The target was a RidA family protein from Rhodospirillales. The site addressed by the binder, a nanobody (VHH) of 116 residues, was a mostly helical surface flanked by loops, where exposed aromatic side chains lay among charged ones.

Target sequence: MKMINHQPATVHKPFSAYALATEVQDATRWLHISGQVGADSDGNPVEGIEGQLEAIFFKLGEILKEAGMDRTNLVKITIFLTRAEDAGVMRKVRDRFMAGHLCASSLLIVAGLSSPNWLAEVEAVAAA

Starting nanobody: QVQLVESGGGLVRTGGSLRLSCAASGSDLDDLIFKWYRQAPGLQREWIATIFLAGHVDYASSVEGRFTGSRENEETVYLYLNNLEPEDTAVYYCEVIPFSTFTSYWGQGTQVTVSS

Folding the sequences together gives this model.
Amino acid sequence: MKMINHQPATVHKPFSAYALATEVQDATRWLHISGQVGADSDGNPVEGIEGQLEAIFFKLGEILKEAGMDRTNLVKITIFLTRAEDAGVMRKVRDRFMAGHLCASSLLIVAGLSSPNWLAEVEAVAAA
Amino acid sequence: QVQLVESGGGLVRTGGSLRLSCAASGSDLDDLIFKWYRQAPGLQREWIATIFLAGHVDYASSVEGRFTGSRENEETVYLYLNNLEPEDTAVYYCEVIPFSTFTSYWGQGTQVTVSS
Repeated sequence: MKMINHQPATVHKPFSAYALATEVQDATRWLHISGQVGADSDGNPVEGIEGQLEAIFFKLGEILKEAGMDRTNLVKITIFLTRAEDAGVMRKVRDRFMAGHLCASSLLIVAGLSSPNWLAEVEAVAAA
Repeated sequence: QVQLVESGGGLVRTGGSLRLSCAASGSDLDDLIFKWYRQAPGLQREWIATIFLAGHVDYASSVEGRFTGSRENEETVYLYLNNLEPEDTAVYYCEVIPFSTFTSYWGQGTQVTVSS
């Protein structure tokens, strides 16, 4: 499998650590990861946005590992936040997890998630 | 590479308390998630707690309320074992997972023995 990040000369560079597009060639497996919310193992909300984001990316890492993958297999992530002021904390936690891996990304500020207790949700697609 | 050393185990009477510690050393020690496990004789290894980067602790239901995890710093965590019972007798293990690689590193364990 081959991943190619594209940056056309006529399009501005990304505003943070992501790619404008991630092309996948010759993948034999695709993993679609359901949106993860900031819950502990009992399903209870972790306190605060940083804790919730750590739980989210921890769960993404565990799910990738179960499939025999890691963060370098991520093709696209979509990040939902309920508060715009949390974007900085999100970028900090995301960039620690990604450790230089760049993939396609969307960040959305949404009116709410499935419960008011959730401050963030992240879904993802990976390939190998 | 990451190396782990657990310590603080020992013999204690029923109702007693212990503090276990797990210290990581080696290279690339940033952003470590720590997990505690135990293994009683003849049983499978049981997950007990996960200590996250910002210090939040997630507990297994079997120990919630009696055990408390905490992070001393980026490389050292504790597990406080309170109101110990003979059923808590086990080798207690630490696992560390760097947040980016998700590669597991394990310690050799520390024995906890709770006498009647």

All structures and outcomes described here came from a structure prediction model, and none was measured experimentally. Residues are numbered sequentially along each chain, not by an antibody scheme.

In the starting model, binder I33, F52, F99 and F102 gathered around target F58, with F99 also reaching target F57, V93, R96 and F97. Salt bridges joined binder D31 to target R96 and binder K35 to target E62, while CDR2 ran from target E50 and E54 to the loop bearing D40 and S41. Each design was made from the best one so far, called the parent, and compared with it.

## Design 1: D30→K

The CDR1 mutation D30→K left predicted affinity about the same, and it was not retained. Neither aspartate nor lysine made a steady contact with the target, which probably explains why reversing the charge mattered so little.

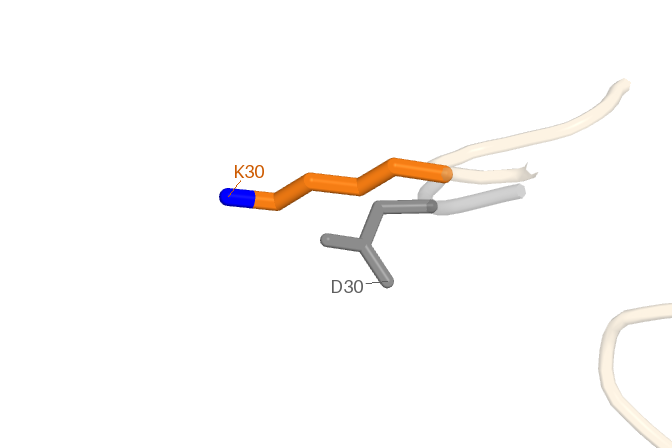
D30→K, with the old side chain in gray and the new in orange; target residues, blue in close-ups, are too distant to be drawn here. In every panel, a dashed line is a polar contact in that particular model; only those that persist from model to model count as bonds in the text.

## Design 2: F52→Y

With F52→Y in CDR2, the modelled interface deteriorated sharply, and the parent was kept. The phenylalanine had rested against target F58, whereas the tyrosine variant could not be placed on the target with confidence. Tyrosine adds only a hydroxyl, so the ring tip may have had no room for it or no partner to satisfy it.

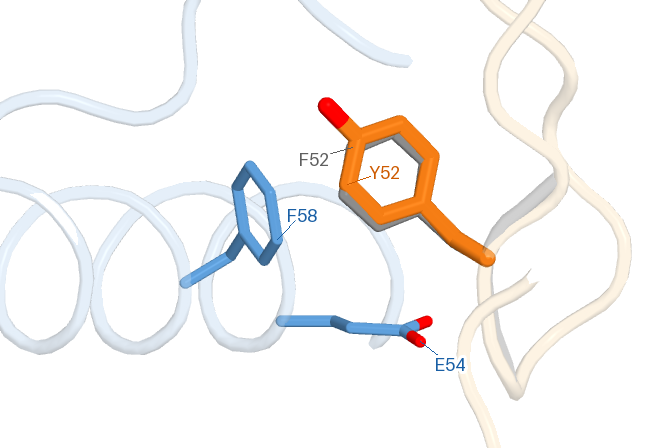
F52→Y beside target E54 and F58.

## Design 3: D58→L + S104→N

Combining D58→L in CDR2 with S104→N in CDR3 gave far lower predicted affinity, and both were discarded. Binder D58 had hydrogen-bonded to the backbone and side chain of target S41, despite the like charge of target D40 nearby, and binder S104 had bonded to target K65. No reliable complex emerged for the variant. Leucine cannot replace the aspartate's hydrogen bonds, a plausible cost, but the two mutations were not separated.

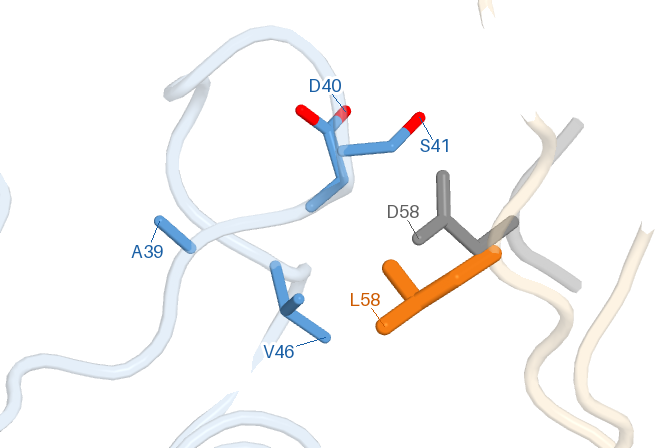
D58→L with target A39, D40, S41 and V46.

## Design 4: D30→K + A54→T

The modelled interface improved with D30→K + A54→T, and this design became the parent. In CDR2, threonine preserved the alanine's packing against target E50 and its backbone hydrogen bond to target E54, while its hydroxyl added a bond to that same glutamate. Elsewhere, binder L53 came against target R96, and binder E95 formed a salt bridge with target K65. Since binder K30 still made no steady contact and had been neutral alone, the threonine was the likely source of the gain.

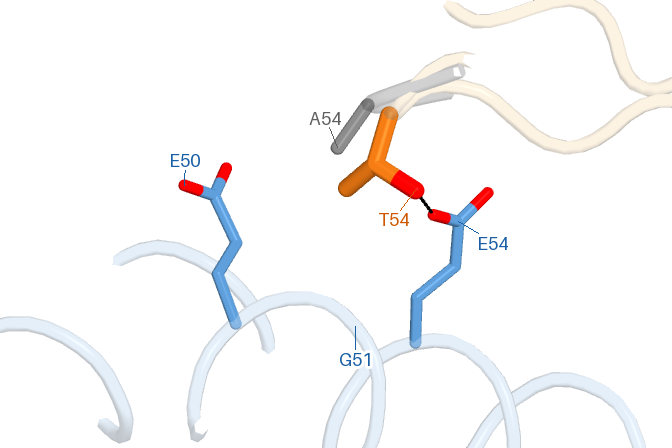
A54→T next to target E50, G51 and E54.

## Design 5: Y59→F + I97→Y

Y59→F + I97→Y, in CDR2 and CDR3 respectively, was expected to hurt binding severely and was dropped. Binder Y59 had only grazed target S41 and D42, as binder I97 had target E62, yet the variant had no dependable placement. Such marginal contacts did not explain so large an effect.

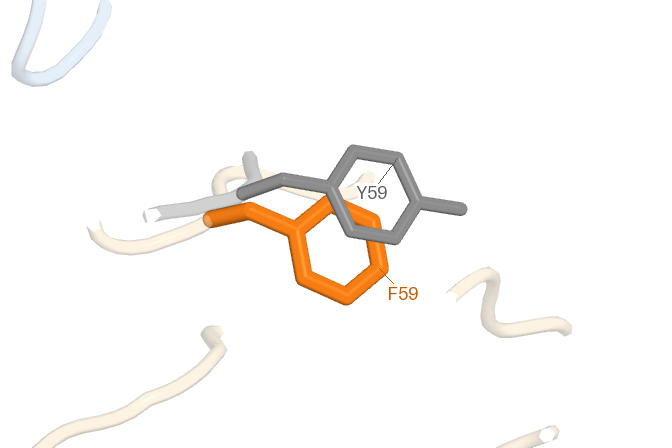
Y59→F, with no target residue near enough to be drawn.

## Design 6: L53→R + D58→N

Predicted affinity fell steeply with the CDR2 pair L53→R + D58→N, so the parent stood. Binder L53 had lain against target E54 and R96, and binder D58 had bonded to target S41; the variant's position was too uncertain to assign contacts. Arginine may have been repelled by target R96, or asparagine may have accepted hydrogen bonds less well than aspartate. Any relief of repulsion from target D40 was evidently insufficient.

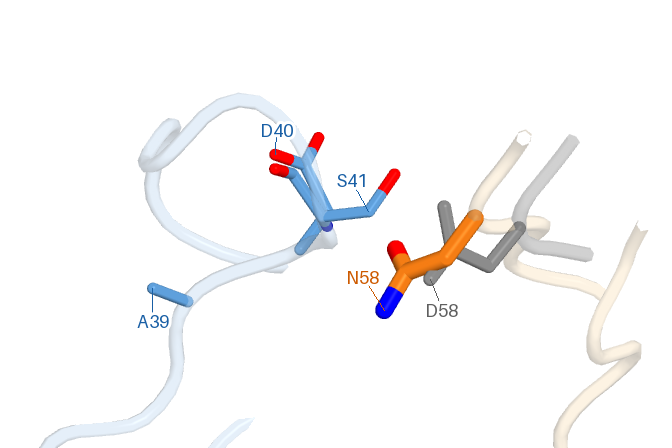
D58→N beside target A39, D40 and S41.

## Design 7: L53→A + S100→N

L53→A in CDR2, together with S100→N in CDR3, made the modelled interface much worse, and neither was kept. In the parent, the leucine had packed against target E54 and R96 and the serine against target R71. The variant found no convincing binding mode. Alanine removes most of leucine's nonpolar surface, while asparagine needs more room than serine, and either could have been responsible.

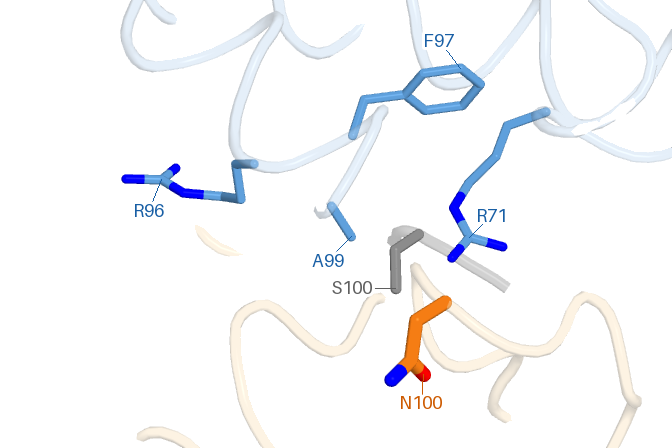
S100→N, laid onto the parent's pose, with target R71, R96, F97 and A99.

## Design 8: I33→V

Predicted affinity was higher with I33→V in CDR1, and the mutation was carried forward. Valine, one carbon smaller but still branched and nonpolar, stayed in contact with target F58. Binder I97 now also packed against that ring, although the salt bridge from binder E95 to target K65 disappeared. The smaller side chain may have let its neighbours settle more closely around the target phenylalanine.

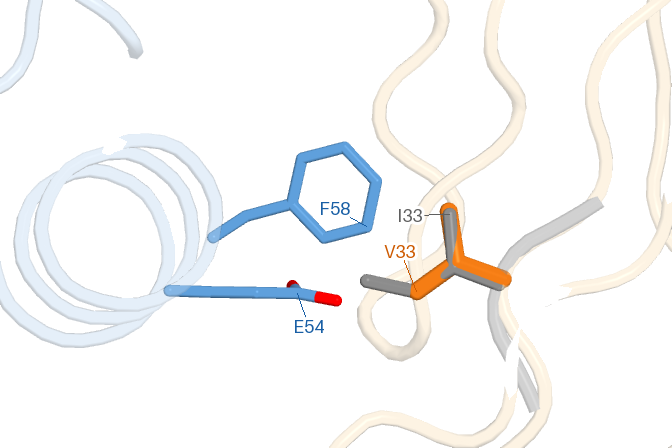
I33→V with target E54 and F58.

## Design 9: L53→I + T101→W

The modelled interface deteriorated with L53→I + T101→W, and the pair was set aside. Isoleucine reproduced the leucine's backbone hydrogen bond to target E54 and its packing against target E54 and R96. In CDR3, tryptophan leaned on target R71, which threonine had scarcely reached, but binder S100 lost its contact with that arginine. The bulky ring may have displaced its neighbour, though neither mutation was tested alone.

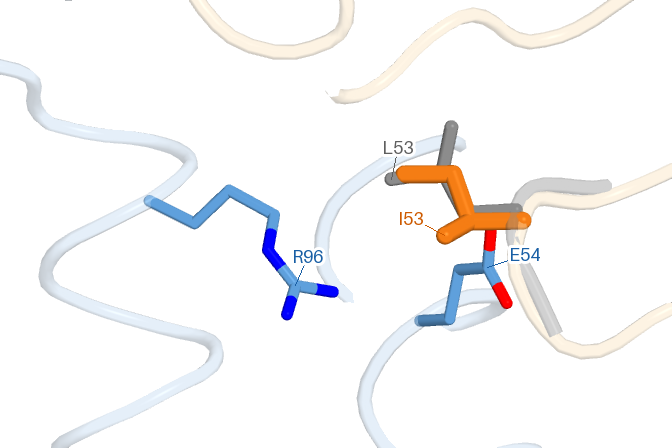
L53→I near target E54 and R96.

## Design 10: K35→N + F102→T

K35→N in CDR1 and F102→T in CDR3 together lowered predicted affinity greatly, leaving the parent in place. The lysine had paired with target E62, and the phenylalanine had covered target F58, G61, E62 and F97. No trustworthy complex was obtained with the shorter, polar replacements. A charge and a broad packing surface were removed at once, so their separate costs remained unknown.

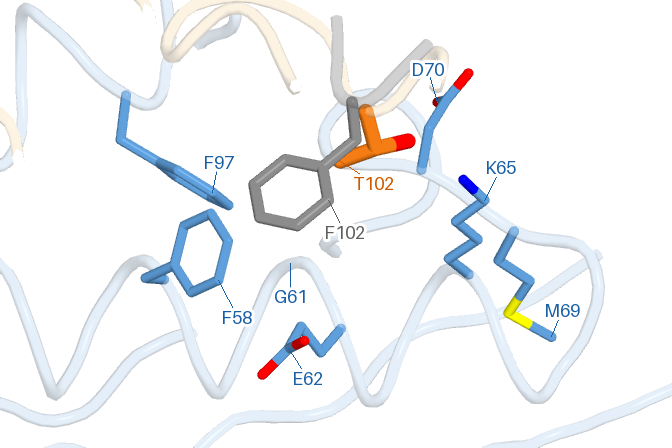
F102→T, laid onto the parent's pose, among target residues including F58, G61, E62, K65 and F97.

## Design 11: L53→I + T54→L

The adjacent CDR2 mutations L53→I + T54→L were expected to hurt binding and were not adopted. Both positions kept their backbone hydrogen bonds to target E54, and the new leucine still met target E50. However, the threonine's side-chain bond to target E54 was gone, and isoleucine did not reach target R96. Binder S100 also exchanged packing against target R71 for a backbone hydrogen bond. A cost from losing the hydroxyl would agree with design 4, although it was not isolated here.

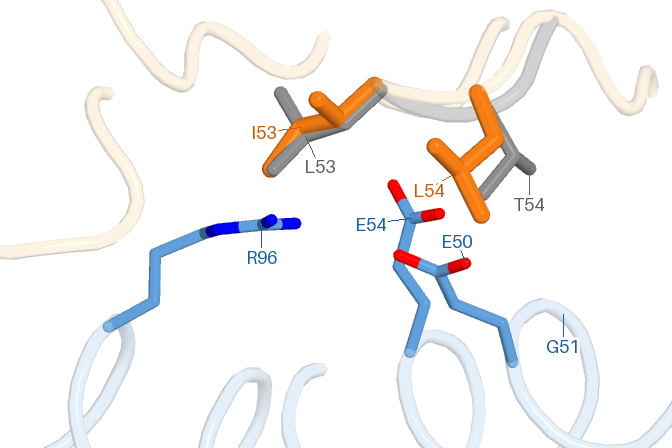
L53→I + T54→L with target E50, G51, E54 and R96.

## Design 12: F52→N + D58→N

Predicted affinity was far lower for F52→N + D58→N in CDR2, and the parent was retained. Binder F52 had packed against target E54 and F58, and binder D58 against target D40 and S41, but the variant could not be positioned reliably. Asparagine is a poor substitute for an aromatic surface. D58→N had also been present in design 6, however, so either mutation could have accounted for the decline.

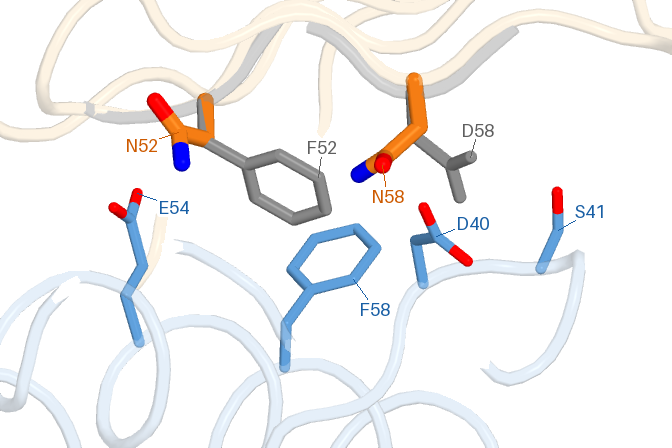
F52→N + D58→N, laid onto the parent's pose, with target D40, S41, E54 and F58.

## Design 13: F102→M + S104→G

In CDR3, F102→M + S104→G made no appreciable difference to predicted affinity, and the parent was unchanged. Methionine kept the phenylalanine's contacts with target F58, G61 and E62, lost target F97 and gained a backbone hydrogen bond to target K65. Glycine gave up the serine's bond to that lysine, while binder K35 gained packing against target F58. A flexible hydrophobic side chain thus appeared able to stand in for the ring, at least in this pairing.

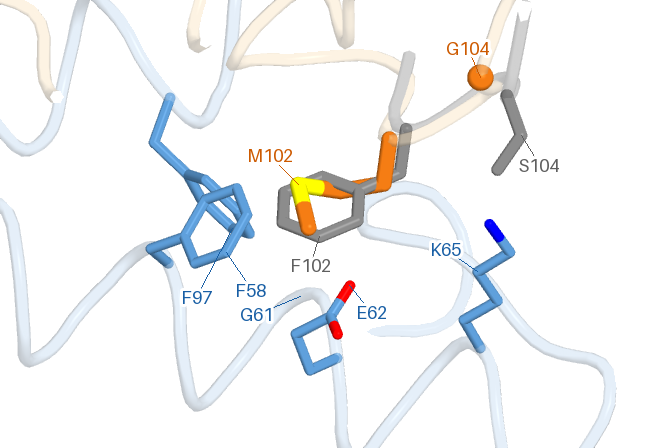
F102→M + S104→G with target F58, G61, E62, K65 and F97.

## Design 14: L53→I + P98→H

L53→I + P98→H improved the modelled interface, and both mutations passed into the new parent. Isoleucine held the backbone bond and packing with target E54 but lost target R96. In CDR3, neither proline nor histidine touched the target steadily. Binder K35 gained packing against target F58, as did binder T54 against target E54, while binder S104 lost its bond to target K65. Replacing the rigid proline may have allowed the loop to adjust, but the contacts did not establish which mutation helped.

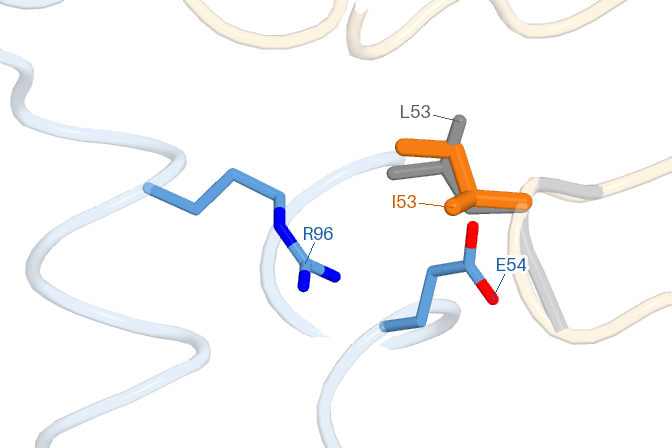
L53→I beside target E54 and R96.

## Design 15: D31→E + S104→Q

A large drop in predicted affinity followed D31→E + S104→Q, and the design was discarded. In CDR1, D31 had packed against target R96 and formed a salt bridge with it, whereas S104 in CDR3 now only brushed target K65. The variant gave no well-defined complex. Glutamate keeps the charge but is longer, so it may have upset the salt bridge's geometry; the larger glutamine could also have contributed.

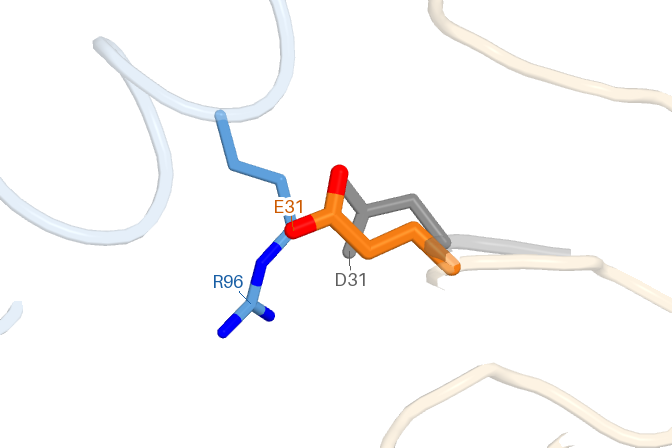
D31→E, laid onto the parent's pose, with target R96.

## Design 16: K35→P + T54→I

With K35→P + T54→I, the modelled interface deteriorated, and neither mutation was carried forward. Proline in CDR1 made no steady contact, forfeiting the lysine's salt bridge to target E62 and its packing against target F58. Isoleucine in CDR2 touched target E50 and G51 and kept the backbone bond to target E54, but lost the threonine's packing and side-chain bond with that glutamate. The loss of either polar interaction could explain the result.

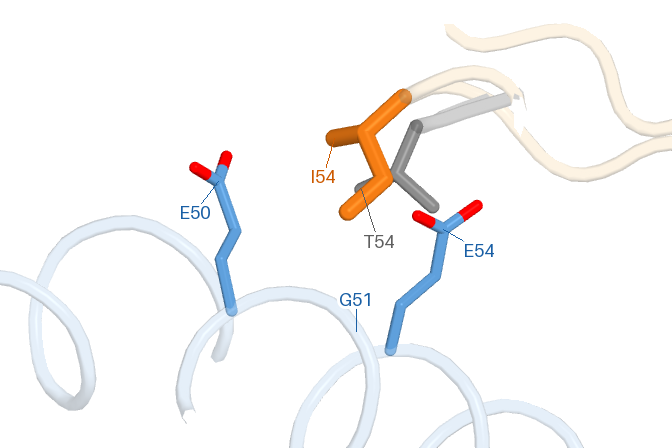
T54→I near target E50, G51 and E54.

## Design 17: D31→Q + H56→F

D31→Q + H56→F was expected to hurt binding greatly, and the parent was kept. Glutamine in CDR1 still lay against target R96 but, being neutral, formed no salt bridge. Phenylalanine in CDR2 met target V46, as histidine had. Binder K35 also lost both its salt bridge to target E62 and its contact with target F58, suggesting a wider shift that could not be assigned to either mutation.

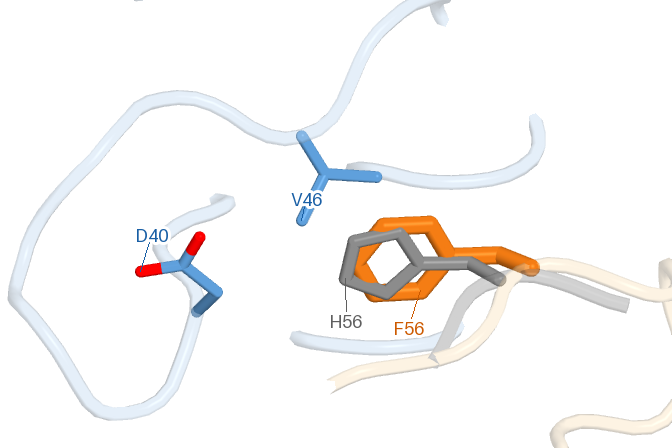
H56→F with target D40 and V46.

## The final design and the target's preferences

The best design overall was design 14, which carried D30→K + I33→V + L53→I + A54→T + P98→H. Its interface was modelled with confidence, and its predicted affinity was far higher than that of the starting nanobody.

Final sequence: QVQLVESGGGLVRTGGSLRLSCAASGSDLKDLVFKWYRQAPGLQREWIATIFITGHVDYASSVEGRFTGSRENEETVYLYLNNLEPEDTAVYYCEVIHFSTFTSYWGQGTQVTVSS

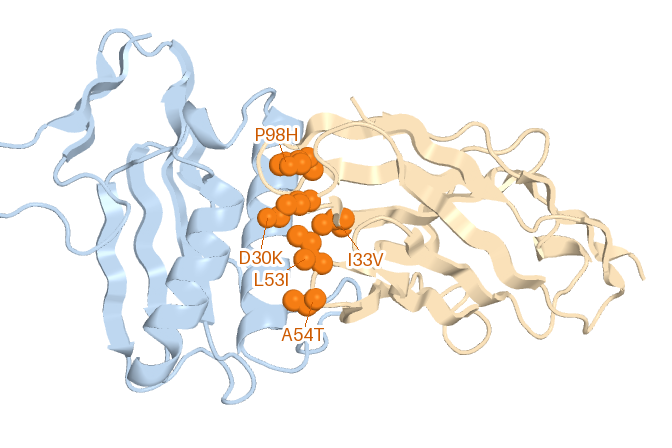
The whole final complex, with the target in pale blue, the binder in pale orange and the side chains that differ from the start as orange spheres.

The predictions favored a close hydrophobic fit around target F58, supplied by binder V33, F52, I97, F99 and F102. Valine was preferred to isoleucine at binder position 33 and phenylalanine to tyrosine at 52, while methionine appeared tolerable at 102. Binder F99 spanned much of this patch but was never varied.

Around that core, the predictions favored matched polar partners: binder D31 for target R96, binder K35 for target E62, binder T54 for target E54 and binder D58 for target S41. Leucine or isoleucine suited binder position 53. The changes to avoid, inferred mostly from paired mutations, were polar groups at binder positions 52 and 102, nonpolar replacements for the threonine at 54, bulky aromatics at 97 or 101, and any substitution of the aspartates at 31 and 58 or the lysine at 35.